The target is a bacterial DUF2384 domain-containing protein.

Target sequence: MMEKKRRSAPVHTTRESGEGRFMPREHVPAGGTIVVTAGTGTISAEQVRKGLPMKALDDLARLLNVDHASLADILGTSMRTLQRRARESERLGAVASDRLARVRRILDLATHVLGESDKAARWLTSESRALGGEVPLHMLDTDIGTQRVQQELRQIEFGMPL

Starting nanobody, numbered sequentially along the chain: QVQLQQSGGGLVQAGGSLRLSCAASGRTSSIYWMGWFRQAPGKEREFVGGIHLDADIITYADSVRGRFTISRDDAKATVYLQMNSLKPEDTAVYYCATLVGLPGRGGGVYEAIWGQGTQVTVSS

Here is the predicted structure of the unmutated complex.
Amino acid sequence: MMEKKRRSAPVHTTRESGEGRFMPREHVPAGGTIVVTAGTGTISAEQVRKGLPMKALDDLARLLNVDHASLADILGTSMRTLQRRARESERLGAVASDRLARVRRILDLATHVLGESDKAARWLTSESRALGGEVPLHMLDTDIGTQRVQQELRQIEFGMPL
Amino acid sequence: QVQLQQSGGGLVQAGGSLRLSCAASGRTSSIYWMGWFRQAPGKEREFVGGIHLDADIITYADSVRGRFTISRDDAKATVYLQMNSLKPEDTAVYYCATLVGLPGRGGGVYEAIWGQGTQVTVSS
Repeated sequence: MMEKKRRSAPVHTTRESGEGRFMPREHVPAGGTIVVTAGTGTISAEQVRKGLPMKALDDLARLLNVDHASLADILGTSMRTLQRRARESERLGAVASDRLARVRRILDLATHVLGESDKAARWLTSESRALGGEVPLHMLDTDIGTQRVQQELRQIEFGMPL
Repeated sequence: QVQLQQSGGGLVQAGGSLRLSCAASGRTSSIYWMGWFRQAPGKEREFVGGIHLDADIITYADSVRGRFTISRDDAKATVYLQMNSLKPEDTAVYYCATLVGLPGRGGGVYEAIWGQGTQVTVSS
């Protein structure tokens, strides 16, 4: 009998990445409550509707250390379409831009949680036992998969899953 | 099935060191988290530290950070708790625990397995 268990989030647990301490960035008012602000991507809905530049795809592929073919399916497009748009100096389509923004948001969250961008990229591109053997990057082709990846990153951030 | 075998406890003088081991057997390839808890007499069980094996993120309770170190030996499916600079307040029964993911279920479901416990006693 398998049972899903969740624990209350501890406020005072210190996190470490294998070689050192990971501390969230905080804004602390004098004599007041500690406020933790997590950064998200700066891509706006208007930018998505206009289409992101092809450079945004190039940057994402570089940050994840994957090729454009690995991203095409996730972005809901094909290598043929990406190559054509690149040759013609066109922007990405709106659907591909929306999905690119989603993948970038998850990469930013993973970078925050895991402490460094290289570690985030490796985690996103490797099989995850906590995700049932799935590769987190491959789950980002749906909103449901994205929610599950986000949940796992939040569980890693807590550091005390029991 | 995953089973856990703990070892390494005992009696030690304050300032001394002990190393606890938690060896897993069975379907160990599905284990993604291993950690340590302790329970002193008359107190509730408290978190000591743990490691997320996929992410290689180690977390410690503030009371032990800097004195305790978690390490792993993947070939032996074993996690170690090296306890240095021990204090009388570290006296407790120490438990290891693991989380096992369920392949093919898309995540979010796990099995939690606990070790039998080992006594650590730190004398003044």

All structures and binding outcomes here were computed by a model rather than measured.

## Mutant 1: L53W

The takeaway for L53W was that predicted binding deteriorated sharply. Leu53, in the binder's CDR2, had only grazed target Arg129, and with tryptophan there the model found no reliable pose. The large indole ring may have crowded the loop, though there were no new contacts to confirm this. The starting nanobody remained the working design.

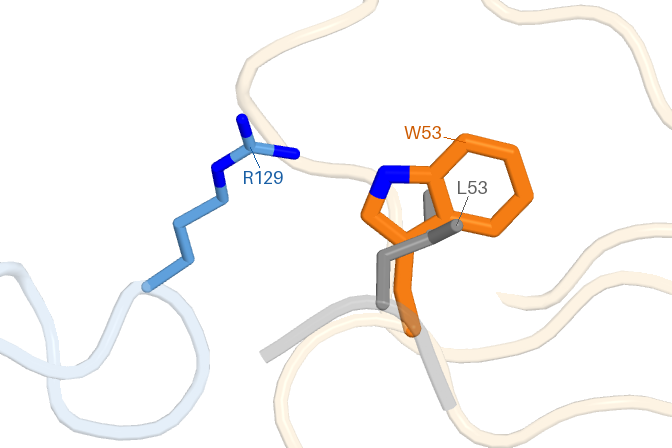
L53W beside target Arg129, with the old side chain in gray, the new one in orange and target residues in blue. Here and below, any dashes link polar atoms that lie close in one sampled model; a bond that most other predictions lack is treated as absent in the text.

## Mutant 2: D54N

The complex with D54N was predicted to be much looser than with the working design. Asp54, in CDR2, had packed against target Arg129, formed a salt bridge with it and hydrogen-bonded to its backbone. Asparagine gave no dependable pose and was dropped. Because it keeps aspartate's size but lacks its charge, the result suggested that the charge pairing mattered.

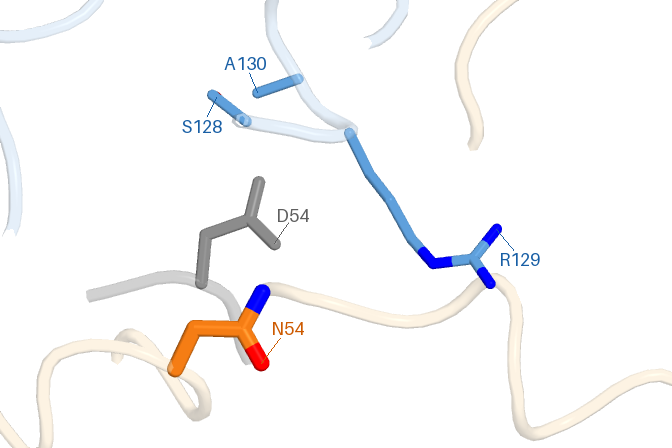
D54N with target Ser128, Arg129 and Ala130.

## Mutant 3: Y110L and E111I

Per the model, binding moved downward after Y110L and E111I. In CDR3, Tyr110 had rested against target Lys4, while Glu111 had no lasting contact. The mutant could not be placed with confidence, so the cost could not be traced to either the lost ring or the lost charge. Neither swap was kept.

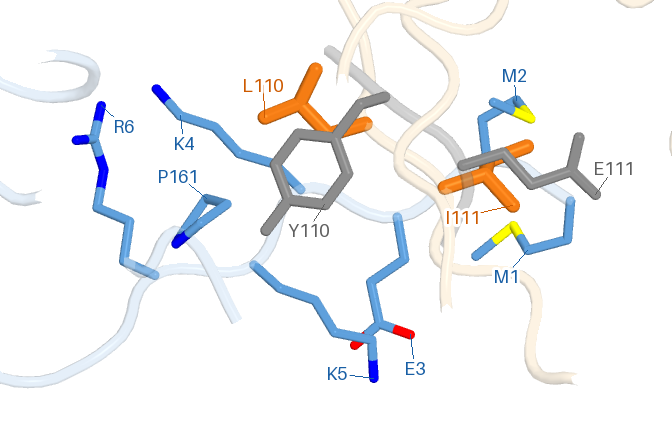
Y110L and E111I laid onto the earlier design's pose, with target Met1 through Arg6 and Pro161.

## Mutant 4: I57L and Y110F

Bearing I57L and Y110F, the binder was predicted to hold the target less strongly. Ile57, in CDR2, had packed against the target's helical residues Leu114 and Ile156, and leucine is similarly hydrophobic but branches differently. Phenylalanine removed only the hydroxyl from Tyr110, the residue against target Lys4. No trustworthy pose emerged to show which change mattered, and both were discarded.

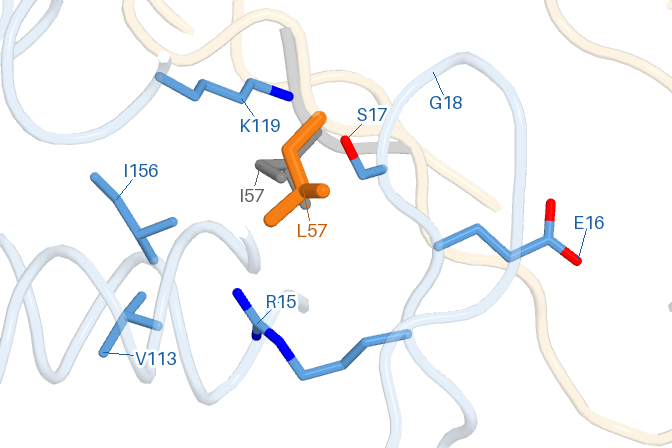
I57L laid onto the earlier design's pose, with target residues including Val113, Lys119 and Ile156.

## Mutant 5: P103R and A112V

For P103R with A112V, both in CDR3, the takeaway was improved predicted binding. Ala112 had scarcely reached Leu162, the target's C-terminal residue, whereas Val112 packed against it in a shifted pose. Pro103 had brushed target Gly132, and Arg103 only brushed Gly132 and Gly133.

Fuller hydrophobic packing around Leu162 was a plausible explanation, but replacing proline also frees the backbone, and neither swap was tried alone. This mutant became the working design.

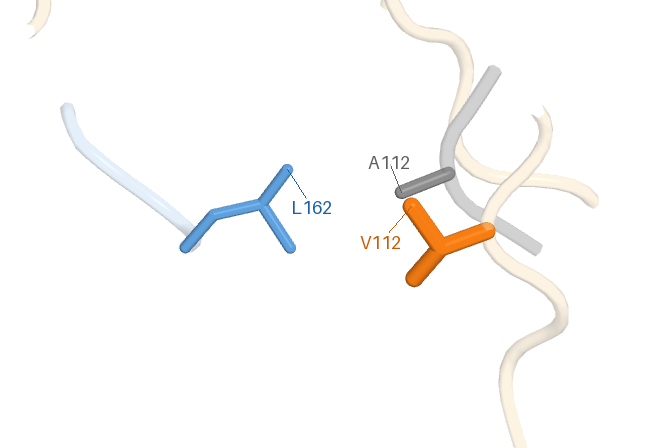
A112V beside target Leu162.

## Mutant 6: Y110S

The complex with Y110S was predicted to be tighter than with the working design. By now CDR3's Tyr110 no longer held target Lys4 or anything else steadily, and serine made no steady contact either. The pose shifted, however, and binder Gly108 gained a backbone-to-backbone hydrogen bond with target Ala130.

The benefit was probably indirect, with a small polar residue letting the loop settle differently. The earlier leucine and phenylalanine were bulkier, but came with other swaps and a different background. Y110S joined the working design.

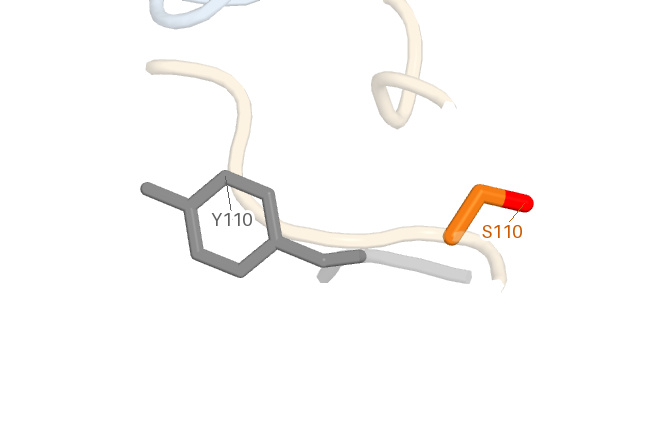
Y110S with the old binder laid onto the new pose and no target residue close enough to draw.

## Mutant 7: L99G

Modelled binding moved steeply downward after L99G. Leu99, in CDR3, had packed against target Pro161 and Leu162, while glycine kept no steady contact. As the pose shifted, binder Thr59 left target Gly159, binder Trp114 left Leu162, and the Gly108 bond to Ala130 broke.

A new backbone bond from binder Gly107 to target Leu131 did not compensate. Leu99 stayed, apparently a key part of the hydrophobic seat for the target's tail.

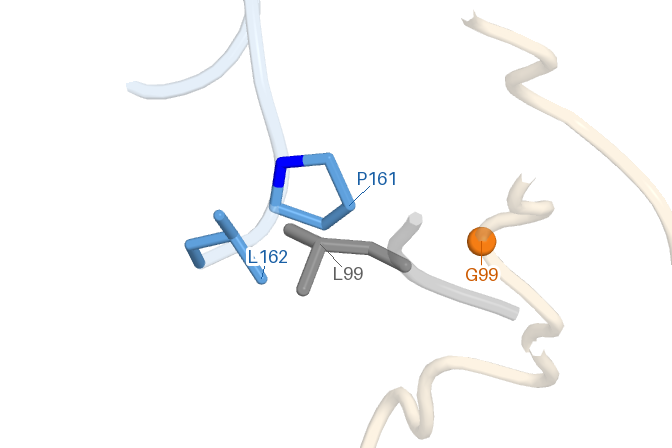
L99G with target Pro161 and Leu162.

## Mutant 8: L53A

With L53A, the binder was expected to bind far less strongly. Alanine skimmed target Arg129 just as leucine had, so the local contacts did not explain the loss. The pose moved, and binder Ile57 came off target Ile156. Binder Gly106 traded its backbone bond to target Arg148 for one to Glu134, while Gly107 took up Arg148.

Since both a larger and a smaller residue fared badly, leucine may have been the size needed to support CDR2. It was retained.

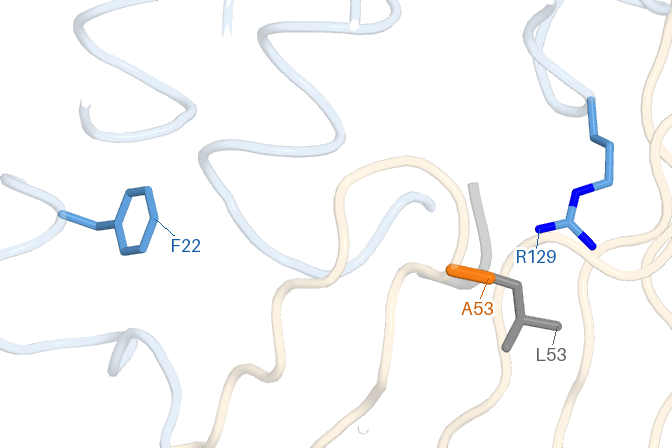
L53A with target Phe22 and Arg129.

## Mutant 9: W33F

The takeaway for W33F was a large predicted loss of binding. Trp33, in CDR1, had packed on target Pro161, whereas the smaller phenylalanine met Met160 in a shifted pose. Binder His52 lost its hydrogen bond to target Glu152, and Asp54 lost those it made in the working design to target Ser128 and the Ala130 backbone.

New contacts, from binder Ser29 to Arg129 and binder Phe37 to Met160, fell short. Trp33 was kept, its broad ring perhaps helping to align the neighbouring CDR2.

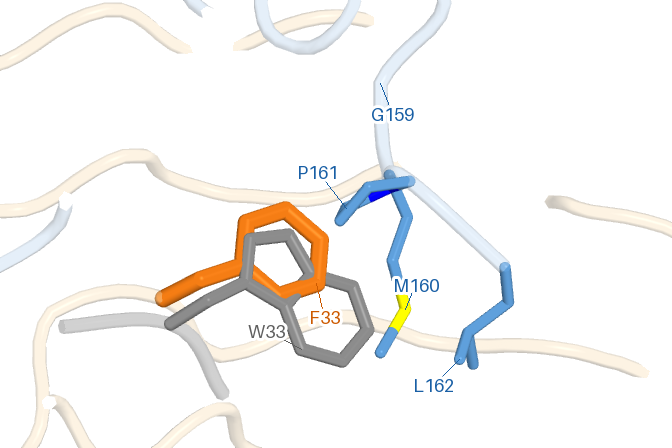
W33F with target Gly159, Met160, Pro161 and Leu162.

## Mutant 10: W33F and L99V

The complex bearing W33F and L99V was predicted to be far looser than with the working design. Phe33 touched target Met160 and Pro161, and Val99 preserved leucine's contacts with Pro161 and Leu162. Yet the pose shifted, binder His52 exchanged target Glu152 for the Gly159 backbone, and Asp54 lost target Ser128.

Covering the tail was apparently not enough when these polar contacts slipped. W33F had been very costly alone, so valine's own effect remained unclear. Neither was adopted.

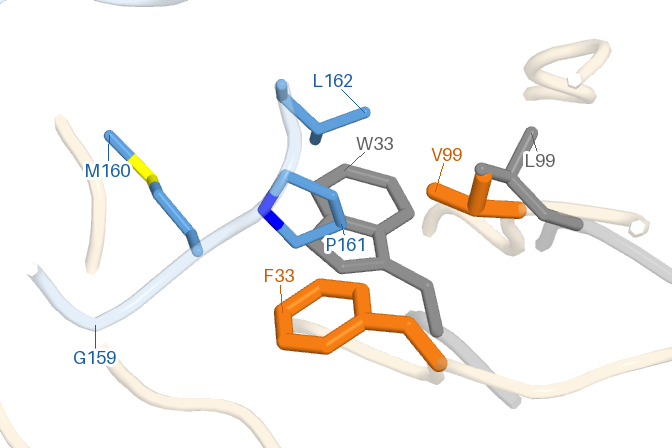
W33F and L99V with target Gly159 through Leu162.

## Mutant 11: S29N and G108I

According to the model, S29N with G108I moved binding downward. In CDR1, Asn29 grazed target Arg129 as serine had. In CDR3, Ile108 packed against target Leu131 in place of glycine's backbone bond to Ala130. The shifted pose gave binder Arg103 a salt bridge to target Glu134, but broke the backbone bonds from Gly104 to target Gly132 and from Gly106 to Arg148.

A branched residue may have restricted this glycine-rich loop, although G108I was not tested alone. Both swaps were left behind.

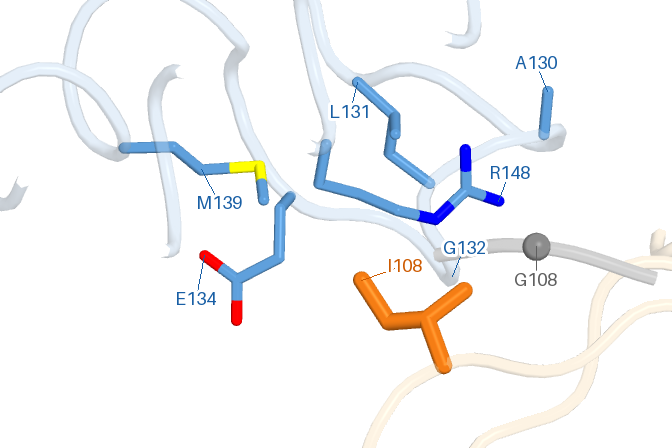
G108I with the old binder laid onto the new pose, near target residues including Ala130, Leu131, Gly132 and Arg148.

## Mutant 12: L102Y

Carrying L102Y, the binder was predicted to bind more weakly. Leu102, in CDR3, had lightly touched target Arg129 and Gly132, and tyrosine only grazed Gly132. Binder Ser29 and Gly107 gained backbone bonds to Arg129 and Gly132, respectively, but Asp54 lost its hold on target Ser128 and Ala130. The ring seemed to shift the pose without adding packing of its own, and leucine stayed.

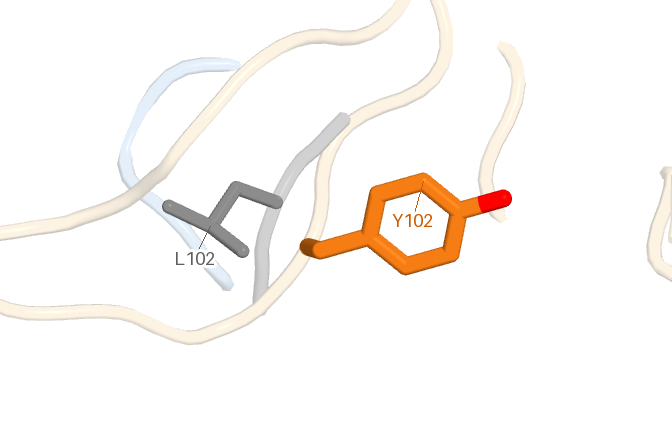
L102Y, with no target residue close enough to draw.

## Mutant 13: D56G and L102F

For D56G with L102F, the takeaway was that computed binding deteriorated greatly. Asp56, in CDR2, had hydrogen-bonded through its backbone to target Lys119, while glycine held nothing steadily. Phe102, like tyrosine, merely brushed target Gly132. The pose moved, binder Ile57 picked up target Arg15, and Asp54 again lost Ser128.

Glycine may have loosened CDR2, and the ring may have repeated tyrosine's disturbance, but their shares could not be separated. The working design was unchanged.

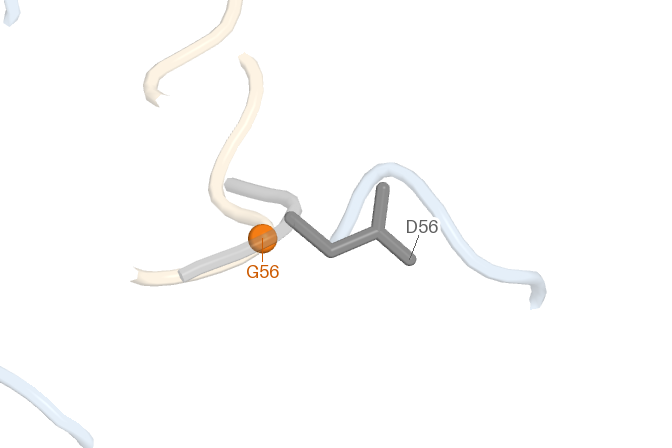
D56G with the old binder laid onto the new pose and no target residue close enough to draw.

## Mutant 14: D54L

The complex with D54L was predicted to be much looser. Besides its salt bridge to target Arg129, Asp54 had hydrogen-bonded to Ser128 and to the backbones of Arg129 and Ala130. Leucine's side chain can form none of these bonds, and the model reached no reliable pose. As with asparagine, the missing carboxylate was the likely cause, and the swap was dropped.

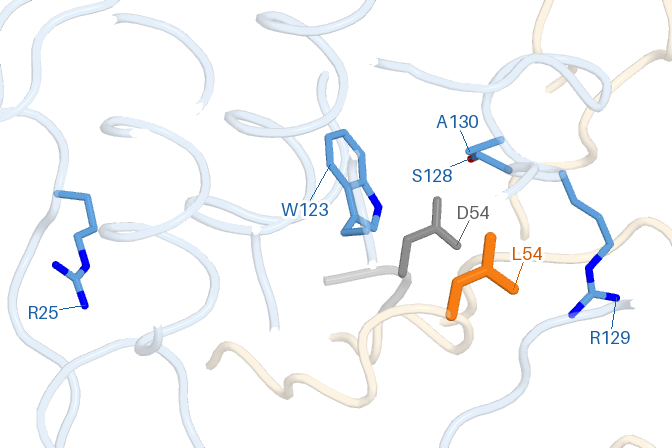
D54L with target Arg25, Trp123, Ser128, Arg129 and Ala130.

## Mutant 15: S29K and D54M

Predicted binding moved far downward after S29K and D54M. In CDR1, Lys29 gained a backbone bond to target Arg129, which serine had only grazed. Met54 still packed on Arg129 but had none of aspartate's polar bonds. In the shifted pose, binder Arg103 paired with target Glu127, while the Asp56 bond to target Lys119 and the Gly106 bond to Arg148 disappeared.

The result fitted the other losses of Asp54, though lysine's positive charge near Arg129 could also have contributed. Neither swap was carried forward.

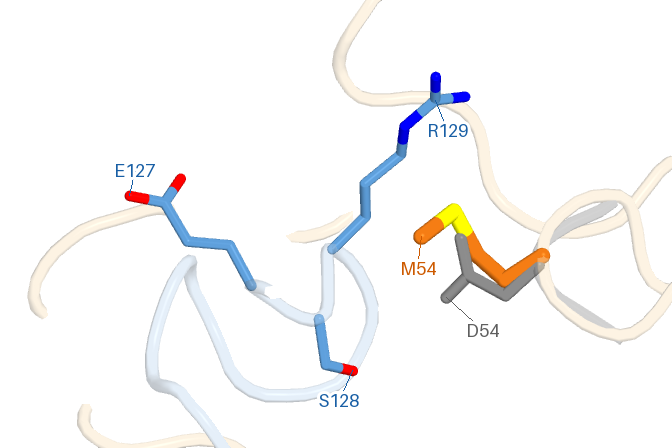
D54M with the old binder laid onto the new pose, beside target Glu127, Ser128 and Arg129.

## Mutant 16: D54L and V112E

Bearing D54L and V112E, the binder was expected to bind much less strongly. Leucine again removed the carboxylate facing target Arg129, glutamate put a charge where Val112 had packed on target Leu162, and no credible pose resulted. D54L alone had been enough for a large loss, so glutamate's effect was unresolved. Both were set aside.

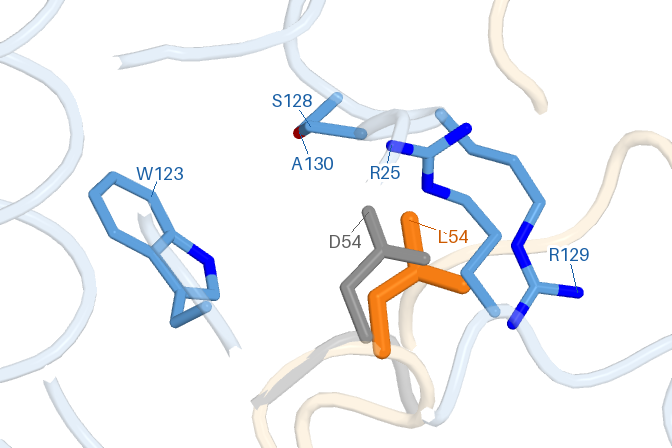
D54L laid onto the earlier design's pose, with target Arg25, Trp123, Ser128, Arg129 and Ala130.

## What the predictions favored

The best design was mutant 6, carrying P103R, Y110S and A112V. Its predicted binding was far better than the starting nanobody's, and its modelled interface was moderately confident.

Final sequence: QVQLQQSGGGLVQAGGSLRLSCAASGRTSSIYWMGWFRQAPGKEREFVGGIHLDADIITYADSVRGRFTISRDDAKATVYLQMNSLKPEDTAVYYCATLVGLRGRGGGVSEVIWGQGTQVTVSS

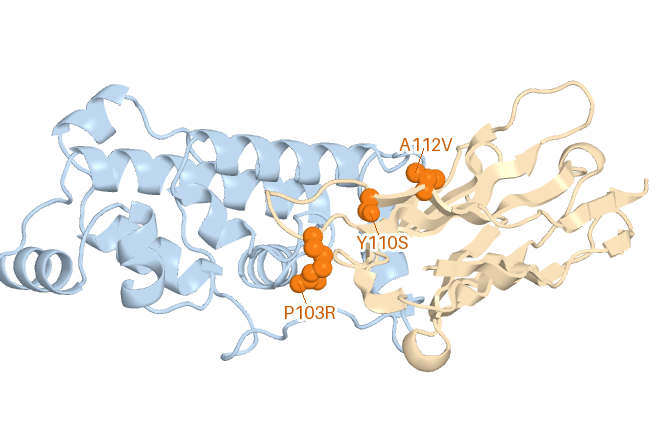
The whole final complex, with the target in pale blue, the binder in pale orange and side chains that differ from the start as orange spheres.

The predictions most clearly favored binder Asp54 against the target's Ser128 to Ala130 loop, and a hydrophobic seat for the target's Met160 to Leu162 tail. That seat needed a broad ring at Trp33 and an aliphatic side chain at Leu99, with Phe37, Phe47, Val112 and Trp114 completing it.

Elsewhere in CDR2, the favored design kept Leu53, with His52 bonded to target Glu152, the Ala55 and Asp56 backbones bonded to Lys119, and Ile57 against Leu114 and Ile156. In CDR3, it paired a small Ser110 with Gly104, Gly106 and Gly108, whose backbones met target Gly132, Arg148 and Ala130.

The predictions argued against neutralizing binder position 54, resizing 53, shrinking 33, stripping the side chain from 99 or placing an aromatic ring at 102. New contacts elsewhere did not rescue mutants that loosened the hold on the target's Ser128 to Ala130 loop or its tail.